Researcher: The target is a winged helix-turn-helix transcriptional regulator: MTSANLDATFSALADPTRRAILARLADGEASVMELAEPFAMSQPAISRHLKVLERAGLISRGRDAQRRPCRVEIEPLVEATDWLEGYRNTLESSFQRLDALLEEMKAKEKRARHTRPRR

The starting design is a 64-residue minibinder: MTIEEKLLERLKKYRKSEGNPADFAQHSDLPAEGLSPEEMAEIMETIFNILESYLEKKIKKKNS

Computed backbone of the complex, before any changes:
Amino acid sequence: MTSANLDATFSALADPTRRAILARLADGEASVMELAEPFAMSQPAISRHLKVLERAGLISRGRDAQRRPCRVEIEPLVEATDWLEGYRNTLESSFQRLDALLEEMKAKEKRARHTRPRR
Amino acid sequence: MTIEEKLLERLKKYRKSEGNPADFAQHSDLPAEGLSPEEMAEIMETIFNILESYLEKKIKKKNS
Repeated sequence: MTSANLDATFSALADPTRRAILARLADGEASVMELAEPFAMSQPAISRHLKVLERAGLISRGRDAQRRPCRVEIEPLVEATDWLEGYRNTLESSFQRLDALLEEMKAKEKRARHTRPRR
Repeated sequence: MTIEEKLLERLKKYRKSEGNPADFAQHSDLPAEGLSPEEMAEIMETIFNILESYLEKKIKKKNS
């Protein structure tokens, strides 16, 4: 897992327009022309955003060289979630006391269960 | 269980435990400099939405 790939992914997605473009491409591939109209942007403006996404590895070009459709690349996104999972595991070591509290609560429930009928 | 179903289960578990976006700002440096906690939360939400949609579609195609 490399921080350079994560930096590129998060930097590319810092822009709300690029996030929307990527989400649209996840729904199905599209060309610059197909993206420009719904985003109310010129083709050069859309192309600039796509270049940032492509350099980060978040999109790739389809096989149709004439239309030059873009589609989302899933692997960098999976790598980002793997990093976040590892980050959360570090934070959860700070919360290991919660597990101990849960066991105490279970023990407390055991001692009080004669006042709570159960089937 | 397929690989896609296992990945989707992990993503849903992770999102369930995600918590407030401000939690990331409280705990350490983020992976890219210059990002606010709000921007990080929006980026993460975008990533999770895309991955969940992708995996759900892939599972549907396999099952149908």

Where do they meet?

Modeller: Every structure and binding outcome here is a computational estimate, and none has been measured. Binder helix 3 lays I43, I47, I50 and L51 across a hydrophobic target surface that includes F10, L13, A14, L22, I74 and L77. Binder helices 1 and 2 and nearby loops cover target W83, L84, Y87 and R88. Binder R10, E42 and K57 form salt bridges with target E85, R19 and D27, respectively.

Researcher: Call the best design so far the incumbent. If a version differs from it only by E42F, in helix 3, how does its affinity compare?

Modeller: Its predicted affinity is far lower. Binder E42 lies against target R19 and pairs with its charge, which phenylalanine cannot do. Losing that pairing is a plausible cause, though no reliable complex emerges for the variant. The starting design stays.

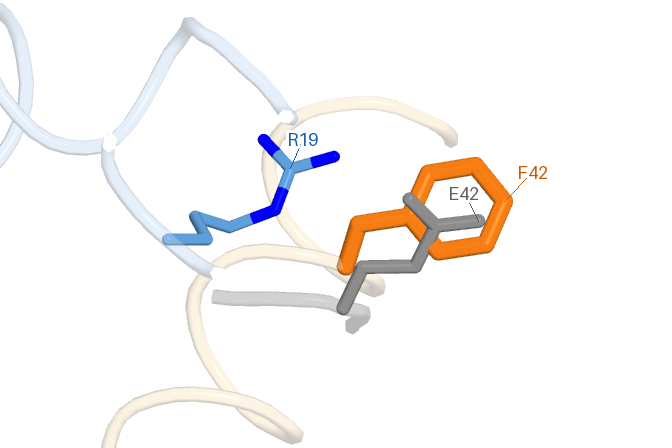
E42F beside target R19, with the old side chain gray, the new one orange and target residues blue. Throughout, dashed lines are the polar contacts of just the one model drawn; some don't hold up in repeat predictions, and the text doesn't count them.

Researcher: Does R10V, in helix 1, improve binding, or is it a liability?

Modeller: It is a predicted liability and is dropped. Valine is too short and uncharged to replace the arginine's salt bridge with target E85, and it also suits helices less well. Either could matter, but the variant's placement is uncertain.

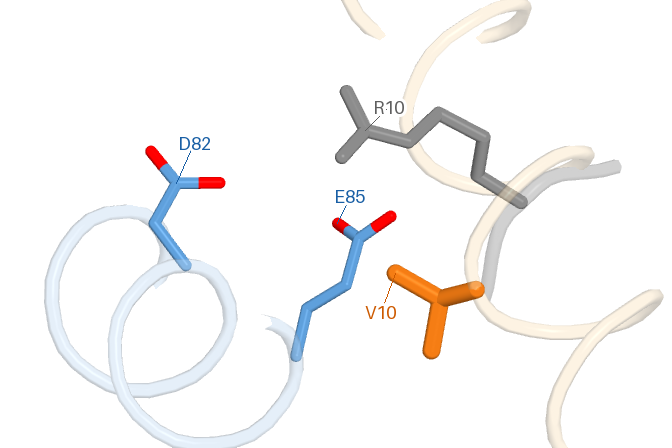
R10V near target D82 and E85, with the variant laid onto the earlier pose.

Researcher: Is Y14L, also in helix 1, likely to gain or lose affinity?

Modeller: It is predicted to gain, and becomes the incumbent. The tyrosine hydrogen-bonds to the backbone of target L84 and touches L84, E85 and R88. Leucine keeps those neighbours, adds target T81 and makes a backbone hydrogen bond to R88, while binder L30 reaches target W83. The smaller side chain may let the surfaces settle together.

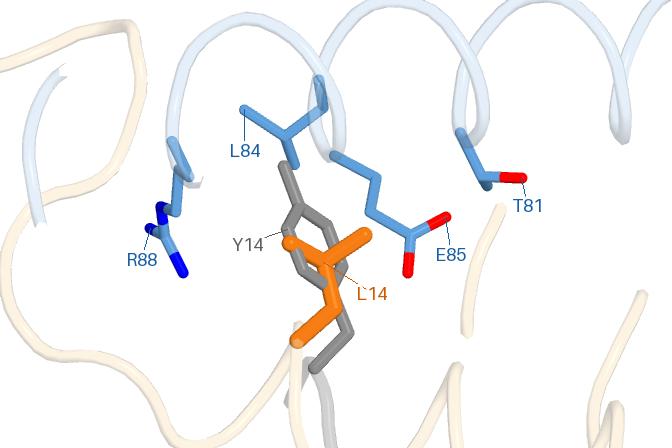
Y14L among target T81, L84, E85 and R88.

Researcher: A quick check on S28I+M44I+T46D+Y54L: gain, loss or wash?

Modeller: A computed gain, and all four replacements carry forward. In a binder loop, S28 has no steady partner, whereas I28 rests against target W83 and Y87. In helix 3, I44 keeps target L84 but gives up methionine's contacts with F10 and T81. Binder D46 adds a salt bridge to target R19, which threonine only touches, and L54 meets target A26 and V72 as well as the tyrosine's partner, I74. Both hydrophobic coverage and charge pairing could help, but this design cannot apportion the credit.

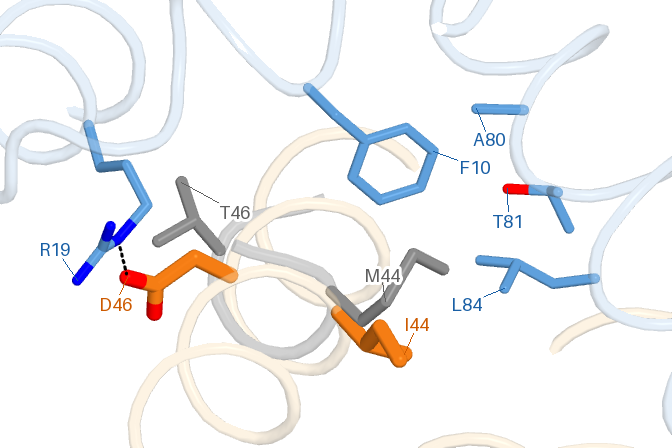
M44I+T46D with target F10, R19, T81 and L84.

Researcher: Does K58L, late in helix 3, leave binding unchanged?

Modeller: Yes, predicted binding is about the same, so K58 stays. The lysine leans on target I74, while leucine only grazes it. Extra hydrophobicity seems to offer little when it covers no more of the target.

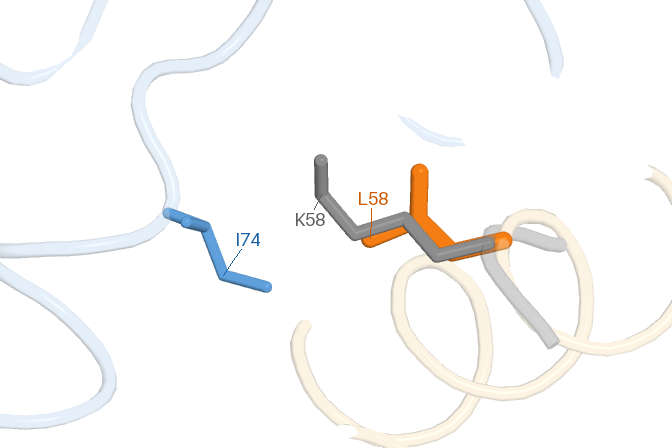
K58L next to target I74.

Researcher: Consider N20D, in the loop before helix 2. Does it raise, lower or preserve binding?

Modeller: It lowers predicted binding and is set aside. Neither side chain has a lasting target contact, so direct contacts do not explain this. Elsewhere, binder P21 loses target L84 and binder F24 loses target L91, suggesting an indirect effect on how helix 2 sits.

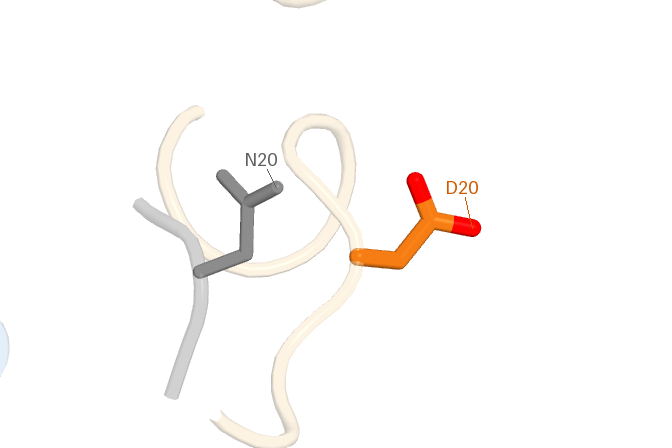
N20D with the old binder laid onto the new pose and no target residue close enough to draw.

Researcher: Imagine the incumbent with only I47P, in the middle of helix 3. How does affinity compare?

Modeller: It is expected to be far lower, so I47 stays. The isoleucine nestles against target F10 and L13, whereas the proline variant has no dependable bound arrangement. Proline lacks the backbone hydrogen needed for helical bonding, so it probably disturbs the helix besides removing that packing.

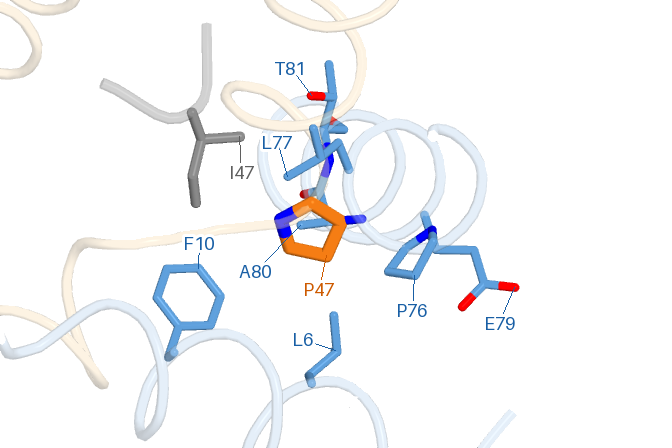
I47P laid onto the earlier pose, near target F10, L77, A80 and T81.

Researcher: Is I44M, restoring the starting residue, an improvement or a liability?

Modeller: A liability in the predictions, so I44 remains. Methionine touches target F10 and T81 in addition to isoleucine's partner, L84. However, binder L30 and I47 both lose target F10, and binder L54 loses target I74, although other contacts appear. The longer side chain may crowd its neighbours out of better positions.

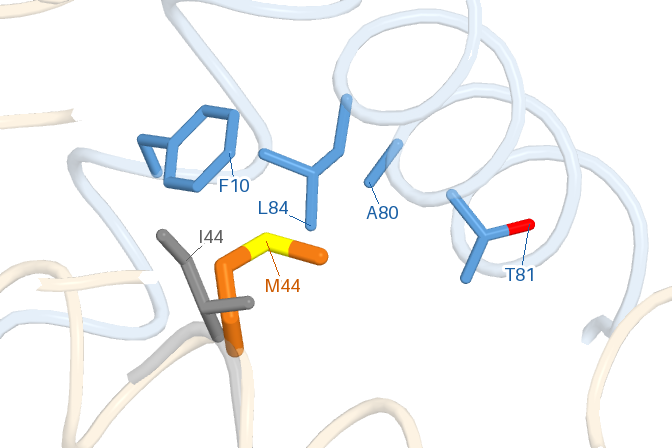
I44M among target F10, A80, T81 and L84.

Researcher: Should M40V, early in helix 3, gain or lose affinity?

Modeller: It gains modelled affinity and is carried forward. The methionine touches target F10, while valine has no stable target contact. Binder P31 now reaches F10 and binder I28 reaches target L84, though some contacts disappear, including binder S17's hydrogen bond to target R88. Less bulk here may let the binder loop fit better.

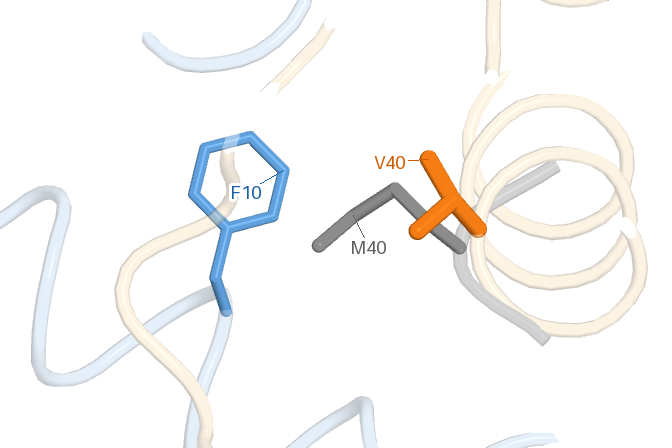
M40V near target F10.

Researcher: And L30Y, in that loop: gain, loss or wash?

Modeller: A predicted loss, so leucine stays. Both side chains contact target F10, but with tyrosine, binder I28 loses target L84. The larger ring may nudge the loop out of place.

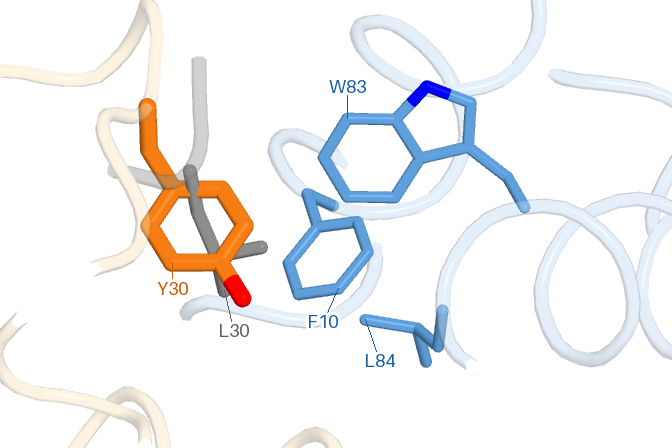
L30Y with target F10, W83 and L84.

Researcher: Is binding unchanged by K57R, near the end of helix 3?

Modeller: Yes, computed binding roughly holds, and the incumbent stands. Both residues touch target D27, and arginine adds a hydrogen bond to its backbone. Binder S17 regains its bond to target R88, but binder I28 loses target L84, so the changes may offset each other.

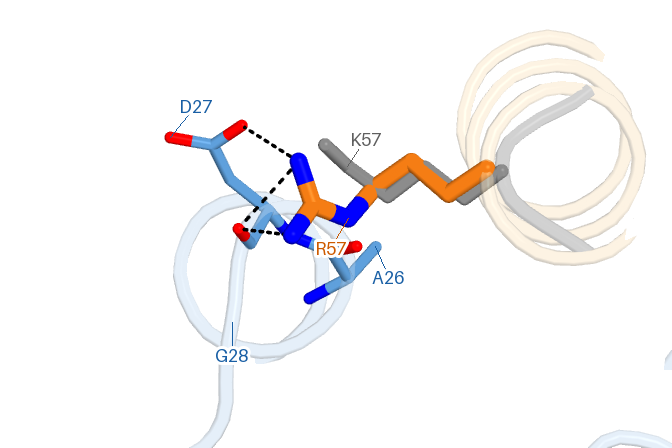
K57R beside target A26, D27 and G28.

Researcher: Does S53T, also in helix 3, raise, lower or preserve binding?

Modeller: It preserves predicted binding and is not adopted. Serine just brushes target A26, whereas threonine, with its extra methyl group, sits against it. Binder F24 also reaches target F95, but these additions apparently count for little.

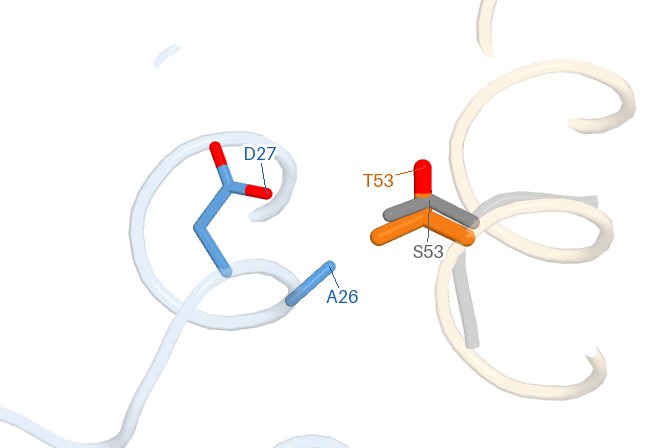
S53T beside target A26 and D27.

Researcher: Suppose a design differs by P21E+F24D+D29Y+I47L. How does its affinity compare with the incumbent's?

Modeller: It is predicted to be far lower, and nothing is kept. In the incumbent's helix 2, P21 contacts target L84, and F24 contacts target R88 and L91. Loop residue D29 skims target W83 and Y87, while binder I47 meets target F10 and L13. The variant cannot be placed reliably. Putting acids against leucines is a plausible cost, but no single replacement can be blamed.

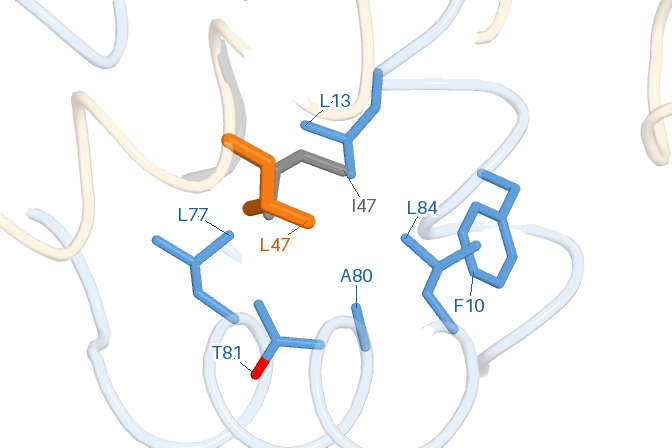
I47L with target F10, L13, L77 and L84.

Researcher: Does D29E alone help binding or hurt it?

Modeller: Neither, as it is modelled as neutral, so D29 stays. Where aspartate only skims target W83 and Y87, E29 makes a backbone hydrogen bond to Y87. Binder F24 gains target F95 and binder I28 loses target L84. This peripheral position seems to accept either acid.

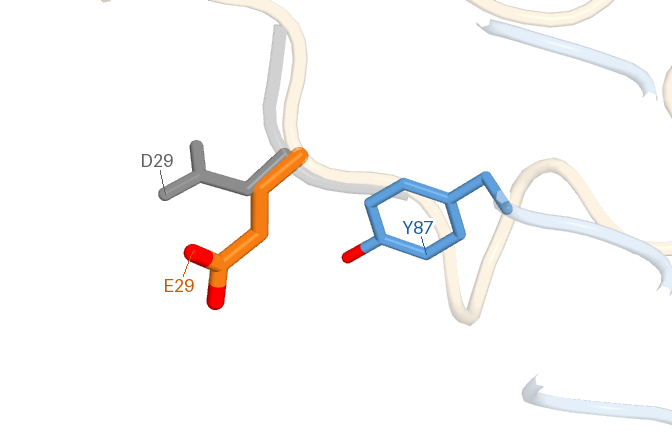
D29E next to target Y87.

Researcher: Is I50F, in helix 3, likely to gain or lose affinity?

Modeller: It is expected to lose a great deal, and is discarded. Isoleucine fits against target L22, A23 and L77. Phenylalanine keeps the first two but trades L77 for L13 and R19, and the binder shifts. Its helix 1 gains contacts, but its G19 and F24 lose target R88 and its P21 loses target L84. The ring appears too bulky for the original fit.

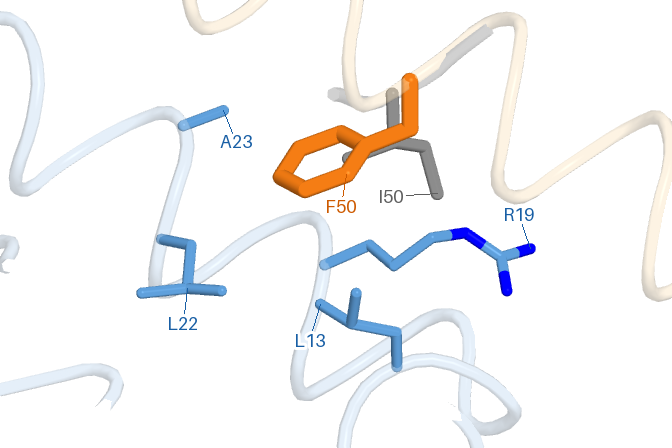
I50F among target L13, R19, L22 and A23, with the old binder laid onto the new pose.

Researcher: Gain, loss or wash for R10M+L11F+I44V+L54F?

Modeller: A large predicted loss, leaving the incumbent in place. In helix 1, R10's salt bridges to target D82 and E85 give way to methionine contacts with target S94, R97 and L98. Binder F11 meets target V78, T81 and L98, where leucine hardly reaches T81. In helix 3, V44 retains target L84, and F54 retains target V72 and I74 but loses A26. The whole binder shifts. Lost charge pairing would fit the R10V result, though the other replacements may contribute.

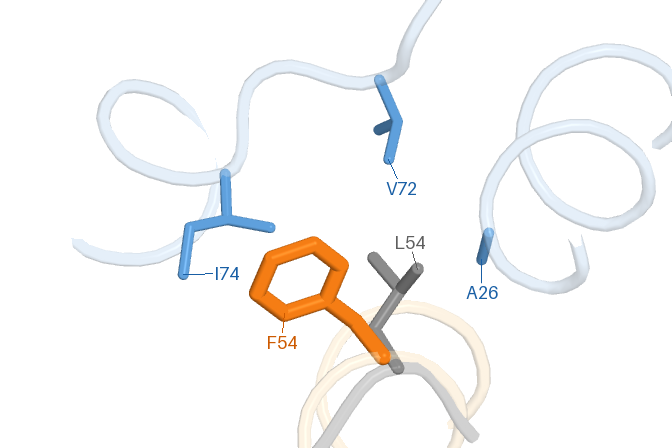
L54F near target A26, V72 and I74, with the old binder laid onto the new pose.

Researcher: Does I44V+I47K+I50P+L51P, all in helix 3, leave binding unchanged?

Modeller: No, computed binding falls sharply, and none is retained. The original residues cover a hydrophobic stretch of the target, with binder L51 against target I74, L77, V78 and T81. No trustworthy complex is predicted for the variant. The prolines probably distort the helix while lysine brings charge to a nonpolar surface, but these effects cannot be separated.

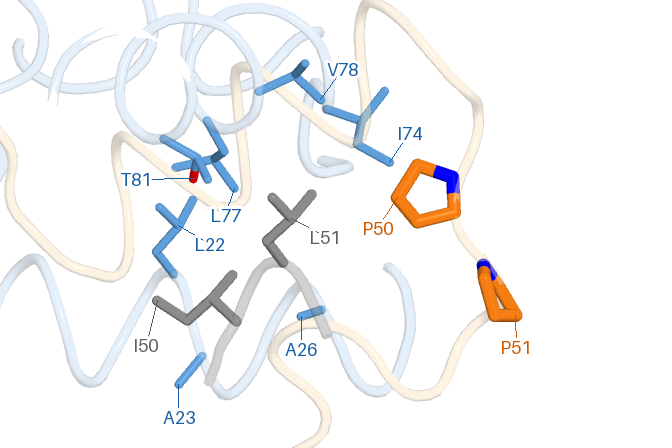
I50P+L51P laid onto the earlier pose, near target L22, A23, I74, L77 and V78.

Researcher: Consider H27M+I28F+I43Y+L51F. Does it raise, lower or preserve binding?

Modeller: It greatly lowers predicted binding, and the incumbent stays. Binder H27, in helix 2, touches target L91 and makes a backbone hydrogen bond to Y87. Loop residue I28 covers target W83, L84 and Y87. In helix 3, I43 meets target L13, A14 and R19, and L51 fills the patch around target L77. The new aromatic rings may overfill these sites, but the variant's position is too uncertain to tell.

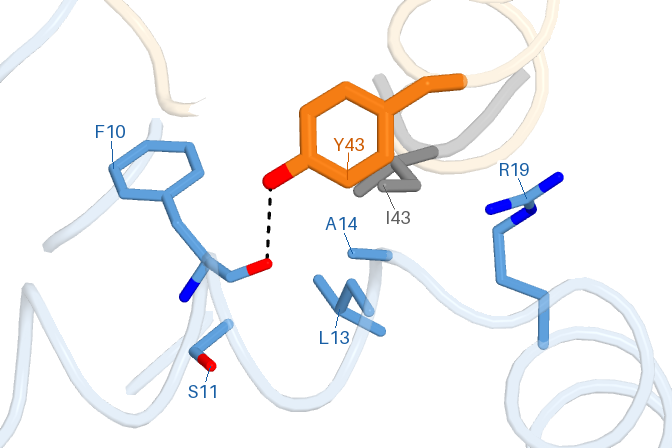
I43Y among target F10, S11, L13, A14 and R19.

Researcher: Which design is best overall?

Modeller: The one carrying Y14L+S28I+M40V+M44I+T46D+Y54L, which has a confidently modelled interface and is predicted to bind far better than the start: MTIEEKLLERLKKLRKSEGNPADFAQHIDLPAEGLSPEEVAEIIEDIFNILESLLEKKIKKKNS

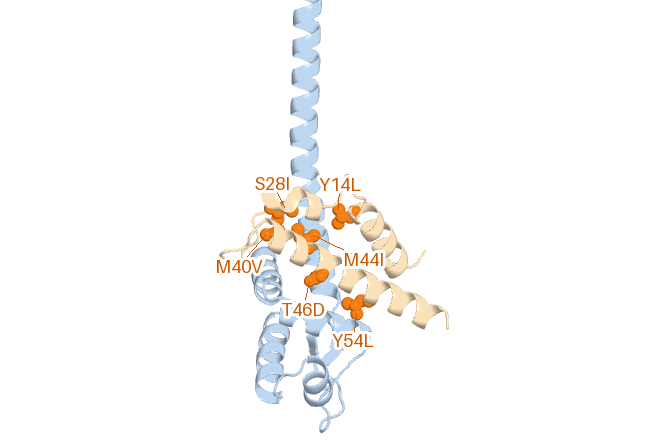
The final complex, with the target pale blue, the binder pale orange and side chains that differ from the start as orange spheres.

Researcher: What does this target want from a binder?

Modeller: The predictions favor an unbroken helix with an aliphatic face. Binder I43, I47, I50, L51 and L54 cover the target from F10 and L13 to V72 and I74. Beside that core, binder P21, F24 and I28 supply nonpolar contacts around target W83, L84, Y87 and L91.

At the edges, they favor complementary charge, with binder R10 facing target D82 and E85, and binder E42 and D46 facing target R19. Single replacements support R10 and E42, whereas D46, like I28 and L54, arrives only within a group.

They also favor moderate size in the binder: leucine over tyrosine at 14 and 30, valine over methionine at 40, and isoleucine over methionine at 44. The replacements tried singly at 29, 53, 57 and 58 make little difference. The things to avoid are proline in the interface helix, an aromatic ring like phenylalanine's at 50, loss of the salt bridges at 10 and 42 and, more tentatively, charge or added bulk against the hydrophobic patches.